The surface this antibody Fv covered on the flagellar secretion chaperone FliS was almost entirely helical, a mix of nonpolar side chains with polar and charged ones. Every structure and effect described here was computed, and none was measured by experiment.

The target sequence: MTHASLKKYQQTTKSTAQQASPYQLVAMLFQKLLGNIATAKGAISQSNFEKKGTELSNAIAIIGVLEGSLDFKQGGEVSENLAALYRFCSEQLLVASTNNDPAKLEEVIQILLPIKAGWDSIPLETQGQVSF

The starting Fv: VH: QVQLVQSGAEVKKPGASVKVSCKAFGYTFSDFIMHWVRQAPGQGLEWVGWIFPIFDAINYAQKFQGRVTMTRDTSISTAYMELSRLRSDDTAVYYCARFKTYGRRLGGLDYWGQGTMVTVSS VL: DIQMTQSPSSVSASVGDRVTIACRASQSIFDSLNWYQQRPGKAPQLLIYAASNLQSGVPSRFSGSGSGTDFTLTINSLQPEDFATYYCQQSLFSPSTFGGGTKLEIK

Predicted complex (target, then binder):
Amino acid sequence: MTHASLKKYQQTTKSTAQQASPYQLVAMLFQKLLGNIATAKGAISQSNFEKKGTELSNAIAIIGVLEGSLDFKQGGEVSENLAALYRFCSEQLLVASTNNDPAKLEEVIQILLPIKAGWDSIPLETQGQVSF
Amino acid sequence: QVQLVQSGAEVKKPGASVKVSCKAFGYTFSDFIMHWVRQAPGQGLEWVGWIFPIFDAINYAQKFQGRVTMTRDTSISTAYMELSRLRSDDTAVYYCARFKTYGRRLGGLDYWGQGTMVTVSS
Amino acid sequence: DIQMTQSPSSVSASVGDRVTIACRASQSIFDSLNWYQQRPGKAPQLLIYAASNLQSGVPSRFSGSGSGTDFTLTINSLQPEDFATYYCQQSLFSPSTFGGGTKLEIK
């Protein structure tokens, strides 16, 4: 099982994630990730480059947790392609941070939104069995 | 026996739109990212973008943003690329190609369609 | 965007020769470099992925090496079917970019 990264994240945020399923933890991570990227976009427009750096560092860390949570045995090619996509997103965030490029941040948001929507659409009775 | 079969050649006038299809055989279409790459006559290869069918996630080269739309119909294992407001410099062969990874290692485009010639002329 | 510079743009060689094609990225792409062969009138075909890994079904006379910014495709003991155009591609950064191509012609 590839839930170790999720449990580690849950332990560091104990006050907010008590009893969340691995599936619910992934959903929470996506929400936080998108929030971090959106906040970084706003920070760039305000020339708050310290806040931009902090938010994007947090976003990249969350992508690492999401990648580490993938179950390649059960997820097969989807998990492999998703891992490649997570790596791609992290590299784009790093480039955007270096260049203070809000268009690149928006590109990453537009990639991640449909993935989150797909994740949120899985029926509750299936969620305990789904692993990517 | 992976195969990608594209729609036939198209001749268009400037300002029109074209929609190229790519039907996948021999693998689970929704599981793999699909890229679109074009090649102007006598020129090299240019990346247009990709779609990840299971999520309907997309990424377009900035050059095509606002003019290109990539879609799919998973029930018939088919990807589509539509390019609008065509110009003469959009004349090219358009390829679909499957992206293949190897574990966490980034891979390449392991199977390509036969190509669709799109000619834009006045 | 990452510029991919291939050299030479063309090379003339005989069956049995060894040929080396270079590809340079404008910044580090680690090992995220692919090589493709395109025969006239045909779609490209993947030869090498991740700098040095031979795609299934590709003859062992093809090999790739390099990392960072400098990469090489080597063809040992050229065969008649190897006369084609070769492209490198980086797939790490958006937009994905290809080299300008190297046309390998029979002498």
């Amino acid at each position: 099982m590839t839930h170790a990264s999720l449990k580690k994240y849950q332990q560091t945020t104990k006050s907010t994630a008590q009893q969340a399923s691995p599936y619910q933890l992934v959903a929470m991570l996506f929400q936080k990730l998108l929030g971090n990227i959106a906040t970084a976009k706003g920070a760039i427009s305000q020339s708050n480059f310290e806040k931009k750096g902090t938010e994007l560092s947090n976003a990249i860390a969350i992508i690492g947790v999401l990648e580490g949570s993938l179950d390649f045995k059960q997820g097969g090619e989807v998990s492999e392609n998703l891992a490649a996509l997570y790596r791609f997103c992290s590299e784009q965030l790093l480039v955007a941070s270096t260049n203070n490029d809000p268009a690149k941040l928006e590109e990453v948001i537009q990639i991640l939104l449909p993935i989150k929507a797909g994740w949120d659409s899985i029926p509750l009775e299936t969620q305990g069995q789904v692993s990517f | 026996q992976v195969q990608l079969v594209q729609s036939g050649a198209e001749v268009k006038k400037p300002g029109a739109s074209v929609k190229v299809s790519c039907k996948a055989f021999g693998y689970t279409f929704s599981d793999f990212i699909m890229h679109w790459v074009r090649q102007a006559p006598g020129q090299g290869l240019e990346w247009v973008g990709w779609i990840f069918p299971i999520f309907d996630a997309i990424n377009y080269a900035q050059k095509f943003q606002g003019r290109v739309t990539m879609t799919r119909d998973t029930s018939i294992s088919t990807a589509y690329m539509e390019l609008s407001r065509l110009r003469s410099d959009d004349t090219a062969v358009y390829y679909c190609a499957r992206f293949k990874t190897y574990g966490r290692r980034l891979g390449g485009l392991d199977y390509w369609g036969q190509g669709t010639m799109v000619t834009v002329s006045s | 965007d990452i510029q991919m510079t291939q050299s030479p743009s063309s090379v003339s060689a005989s069956v049995g020769d060894r040929v080396t094609i270079a590809c340079r990225a404008s910044q580090s792409i680690f090992d995220s470099l692919n090589w493709y062969q395109q025969r006239p009138g045909k779609a490209p075909q993947l030869l090498i992925y991740a700098a040095s890994n031979l795609q299934s079904g590709v003859p062992s006379r093809f090999s790739g090496s390099g990392s960072g910014t400098d990469f090489t495709l080597t063809i040992n003991s050229l065969q008649p079917e190897d006369f084609a155009t070769y492209y490198c591609q980086q797939s790490l950064f958006s937009p994905s970019t290809f080299g300008g191509g190297t046309k390998l012609e029979i002498k």

HC and LC mark the binder's heavy and light chains, and residues with neither label belong to FliS. Numbering runs sequentially along each chain and follows no antibody scheme. Each round made one or more swaps in the template, the best design up to that point.

Round 1 swapped HC asparagine 59 to isoleucine and was flagged for a large predicted loss of affinity. The asparagine, in CDR-H2, had rested against Phe88 and Ile111 while hydrogen bonding to Glu107. Isoleucine's side chain cannot make that bond, which may explain the loss, although the variant could not be placed reliably on the target.

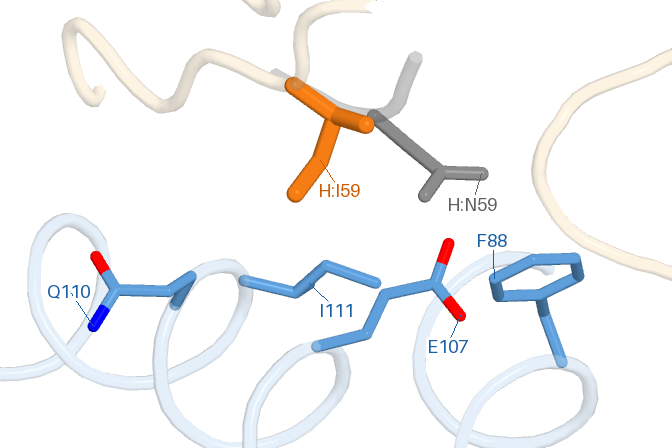
HC asparagine 59 to isoleucine, with the old side chain in gray, the new one in orange, and target residues Phe88, Glu107, Gln110 and Ile111 in blue. Each close-up shows one of several predicted models, with close polar atoms joined by dashes; the discussion ignores those that don't recur across predictions.

When round 2 introduced HC phenylalanine 32 to tyrosine, HC tryptophan 50 to isoleucine and HC leucine 106 to isoleucine, binding was predicted to weaken sharply. In the template, HC Phe32 lay against Glu77, HC Trp50 covered Leu85 and Ile111, and HC Leu106 met Ala84 and Arg87. No trustworthy complex emerged, and the blame could not be assigned to any one swap.

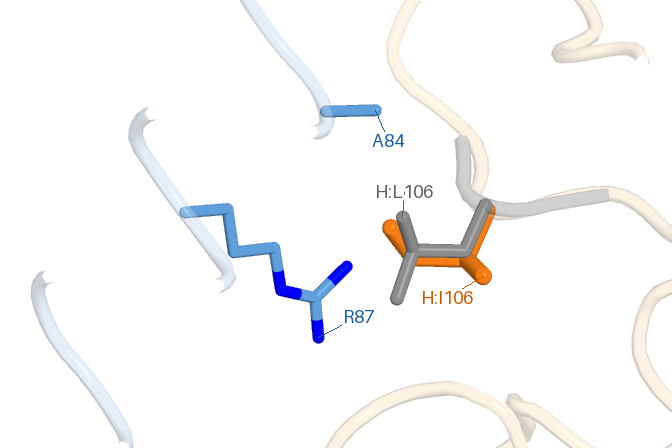
HC leucine 106 to isoleucine beside Ala84 and Arg87, with the variant laid onto the template's pose.

Round 3's variant, LC serine 32 to valine, was predicted to associate with FliS much less readily than the template. This CDR-L1 serine had only grazed Arg87, and the variant's position on the target was uncertain, so the contacts did not explain the drop.

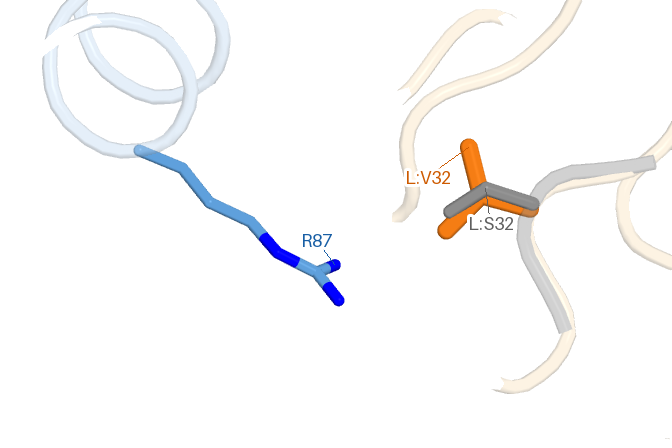
LC serine 32 to valine near Arg87, with the variant superimposed on the template's pose.

Round 4 combined HC glycine 103 to arginine, LC phenylalanine 30 to arginine and LC leucine 92 to serine, and registered a predicted affinity gain. Where the glycine had only brushed Glu80, HC Arg103 formed a salt bridge and a backbone hydrogen bond with it, and also leaned on Phe72. LC Arg30 paired with Glu91, whereas the phenylalanine had made no lasting contact. LC Ser92 gave up the leucine's packing against Glu91.

Elsewhere, HC Phe52 reached Val78, HC Lys100 lost its bridge to Glu80, and HC Arg104 left Phe72. Matching arginines to the target's glutamates plausibly helped, though neither was tested alone. All three swaps entered the template.

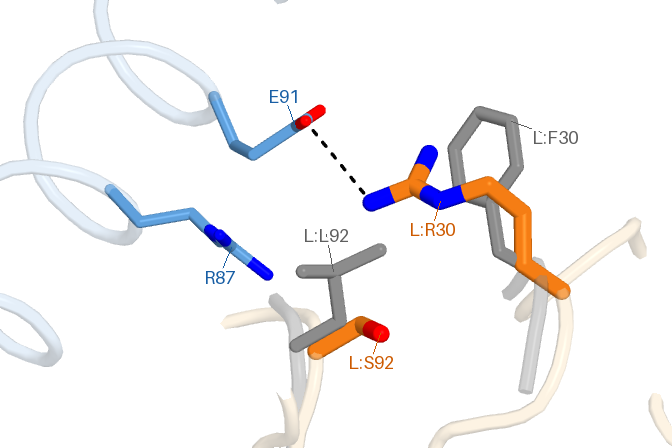
LC leucine 92 to serine and LC phenylalanine 30 to arginine, with Arg87 and Glu91.

With HC phenylalanine 32 to glycine introduced in round 5, binding was expected to improve. The CDR-H1 ring had pressed against Glu77, while glycine hardly reached Glu77 or Asn81, and HC Lys100 lost its salt bridge to Glu77. Those losses did not explain a gain. Perhaps a bulky ring suited this acidic spot poorly, or glycine let the loop relax. The swap was carried forward.

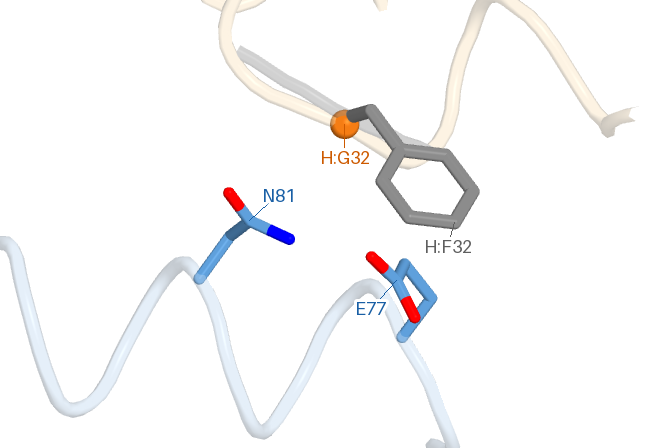
HC phenylalanine 32 to glycine, next to Glu77 and Asn81.

In round 6, the HC isoleucine 54 to tyrosine variant was predicted to associate about as readily as the template. The isoleucine had only skimmed Val78, whereas the larger tyrosine settled against both Val78 and Phe132, a loop residue. HC Phe55 also reached Val78, but LC Phe93 came away from Glu91. The changes may have cancelled out, and isoleucine stayed.

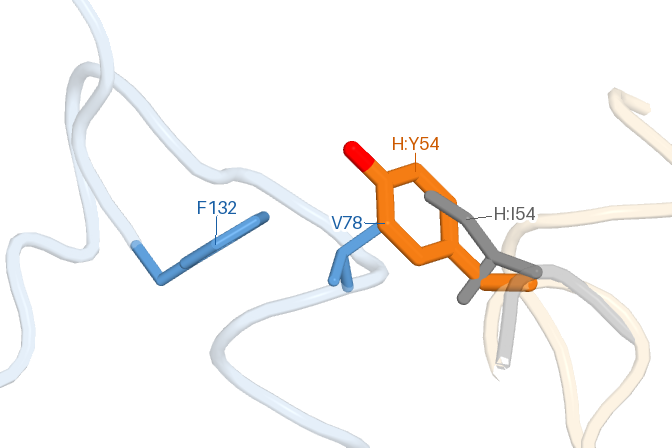
HC isoleucine 54 to tyrosine, with Val78 and Phe132.

Round 7 returned LC serine 92 to leucine and was flagged for a predicted gain in affinity. By now this CDR-L3 position made a backbone hydrogen bond to Gln92. Leucine kept it and restored packing against Glu91, probably by reaching the glutamate's nonpolar stem. HC Ile54 also closed onto Val78.

These gains apparently outweighed the loss of backbone hydrogen bonds from HC Ile33 to Asn81 and HC Arg103 to Glu80, and of LC Phe93's contact with Glu91. Leucine rejoined the template, suggesting that round 4 had improved despite the serine.

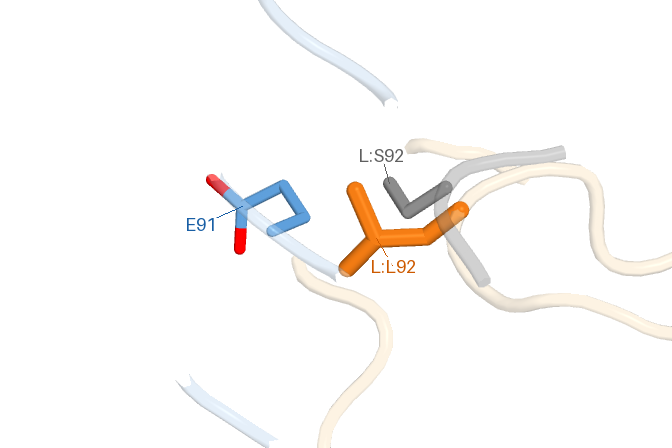
LC serine 92 to leucine, beside Glu91.

When round 8 brought in HC isoleucine 33 to leucine, HC phenylalanine 55 to leucine and HC alanine 57 to leucine, modelled binding weakened greatly. HC Ile33 had touched Asn81, HC Phe55 had covered Leu82 and Ile115, and HC Ala57 had sat against Pro114. The variant found no dependable binding position. All three sites stayed nonpolar, so shape was the likelier problem, but no swap could be singled out.

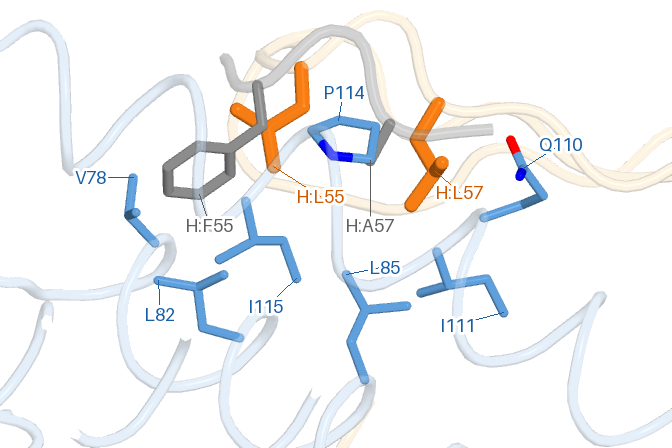
HC phenylalanine 55 to leucine and HC alanine 57 to leucine, among target residues including Leu82, Ile111, Pro114 and Ile115.

Round 9's variant, HC arginine 104 to phenylalanine, was computed to associate far less readily than the template. At this stage the CDR-H3 arginine lay against Phe72 and Ala83, formed a salt bridge with Glu80, and shared a main-chain hydrogen bond with Ala84. Of these, phenylalanine retained only Phe72, adding a backbone hydrogen bond to Arg87. A rigid, neutral ring seemed a poor substitute for a flexible side chain offering both packing and charge.

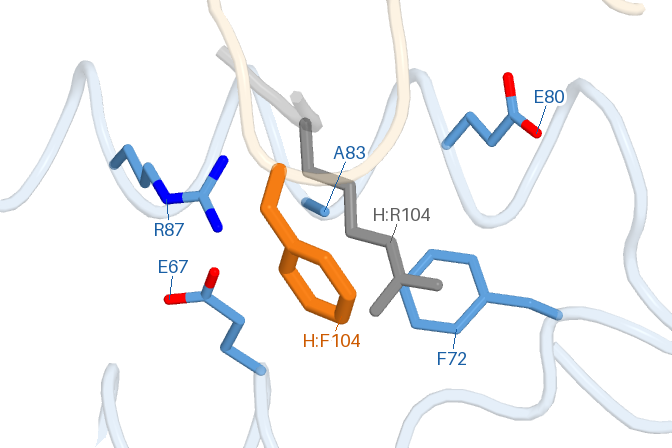
HC arginine 104 to phenylalanine, with Glu67, Phe72, Glu80, Ala83 and Arg87.

Round 10, LC leucine 92 to tryptophan, drew a flag for a large predicted affinity loss. Tryptophan preserved the packing against Glu91 and the backbone hydrogen bond to Gln92. However, LC Arg30 lost its salt bridge to Glu91, and LC Ser94 its backbone hydrogen bond to Gln92. The bulky ring probably disturbed its neighbours.

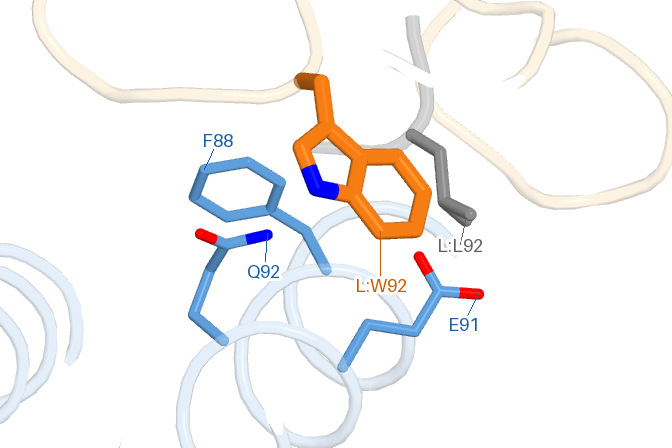
LC leucine 92 to tryptophan, with Phe88, Glu91 and Gln92.

With HC asparagine 59 to phenylalanine in round 11, binding was expected to weaken. The ring touched Glu107 and Ile111 but gave up the hydrogen bond to Glu107. CDR-H3 changed too: HC Arg103 gained Phe72, HC Arg104 left Phe72 and Ala83, and HC Thr101 left Asn81. As in round 1, a nonpolar side chain appeared unable to replace the glutamate's polar partner.

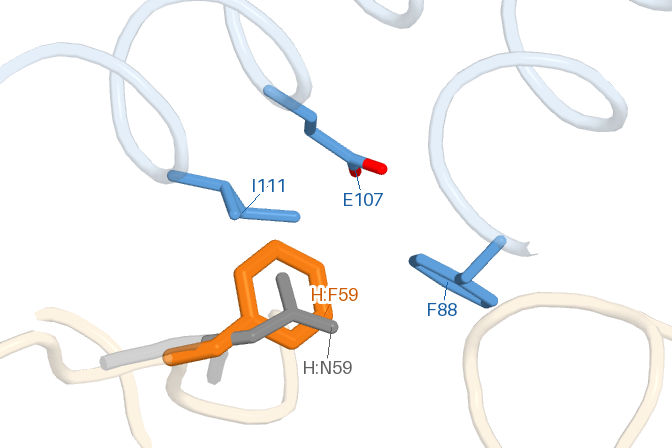
HC asparagine 59 to phenylalanine, with Phe88, Glu107 and Ile111.

Round 12 combined HC alanine 57 to valine, HC phenylalanine 99 to leucine and HC arginine 104 to glycine, giving a variant predicted to associate less readily. HC Val57 kept Pro114 and added Ile111, which HC Asn59 no longer packed against. HC Leu99 lost the ring's contact with Ala84. HC Gly104 made backbone hydrogen bonds with Glu80, Ala84 and Arg87 but lacked the arginine's salt bridge and packing. Any of the three swaps could have contributed.

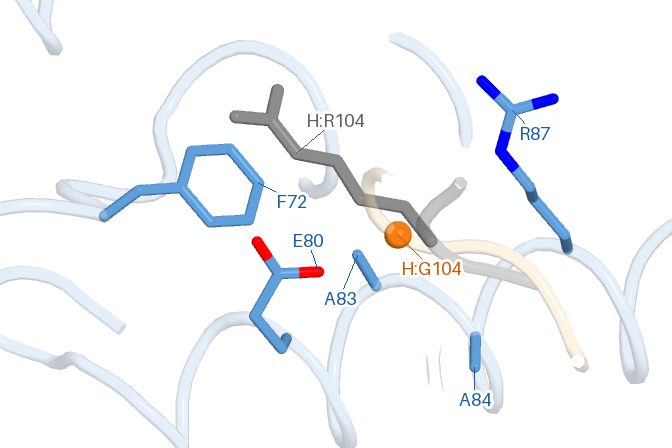
HC arginine 104 to glycine, with Phe72, Glu80, Ala83, Ala84 and Arg87.

Round 13 swapped HC phenylalanine 52 to tyrosine and was flagged for a steep fall in predicted affinity. The phenylalanine had nestled among Val78, Asn81, Leu82 and Leu85, while tyrosine made only glancing contact with Ile115. HC Thr101 and HC Arg104 lost packing as well. Burying a hydroxyl without a partner is costly, and this largely nonpolar site probably could not accommodate one.

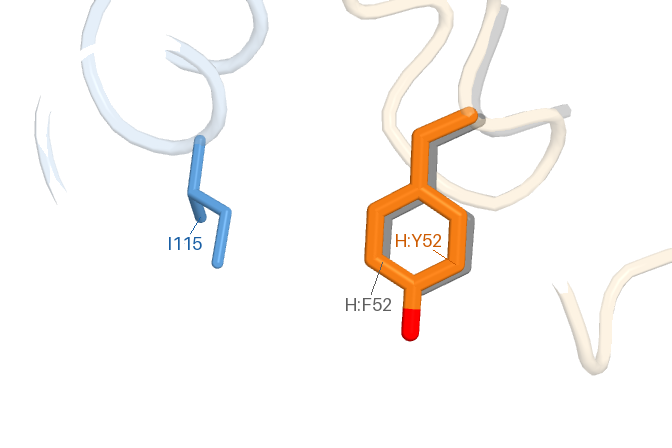
HC phenylalanine 52 to tyrosine near Ile115, with the template laid onto the variant's pose.

When round 14 introduced HC alanine 57 to isoleucine, binding was predicted to weaken severely. Isoleucine extended alanine's contact with Pro114 to Ile111 and Ile115. Meanwhile HC Asn59 lost Ile111, HC Phe55 lost Ile115, and HC Arg104 lost Ala83. The larger side chain seemed to crowd out its neighbours, a reading consistent with the leucine and valine variants of rounds 8 and 12.

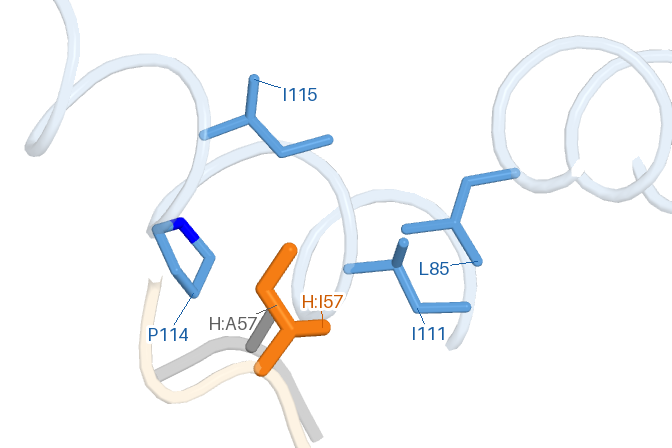
HC alanine 57 to isoleucine, with Leu85, Ile111, Pro114 and Ile115.

The best design in the series was the template from round 7, predicted to bind far better than the start. It carried HC phenylalanine 32 to glycine, HC glycine 103 to arginine and LC phenylalanine 30 to arginine.

Its sequence: VH: QVQLVQSGAEVKKPGASVKVSCKAFGYTFSDGIMHWVRQAPGQGLEWVGWIFPIFDAINYAQKFQGRVTMTRDTSISTAYMELSRLRSDDTAVYYCARFKTYRRRLGGLDYWGQGTMVTVSS VL: DIQMTQSPSSVSASVGDRVTIACRASQSIRDSLNWYQQRPGKAPQLLIYAASNLQSGVPSRFSGSGSGTDFTLTINSLQPEDFATYYCQQSLFSPSTFGGGTKLEIK

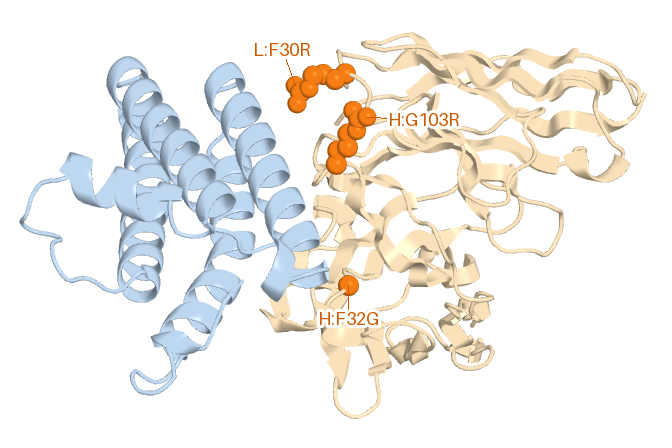
The whole final complex, with FliS in pale blue, the binder in pale orange, and side chains that differ from the start as orange spheres.

The predictions favored a binder that covered the nonpolar patch of FliS with CDR-H2 aromatics: HC Trp50 on Leu85 and Ile111, HC Phe55 on Leu82 and Ile115, and HC Phe52 among Val78, Leu82 and Leu85. They favored positive partners for the glutamates, with HC Arg104 at Glu80 and LC Arg30 at Glu91, and hydrogen bond donors, HC Asn59 and LC Ser94, at Glu107. The preferred sizes were glycine at HC 32, alanine at HC 57 and a mid-sized leucine at LC 92.

They disfavored a hydroxyl on the HC 52 ring, nonpolar replacements at HC 59, HC 104 or LC 32, and extra bulk at HC 57 or LC 92, where a larger side chain kept its own contacts while its neighbours lost theirs.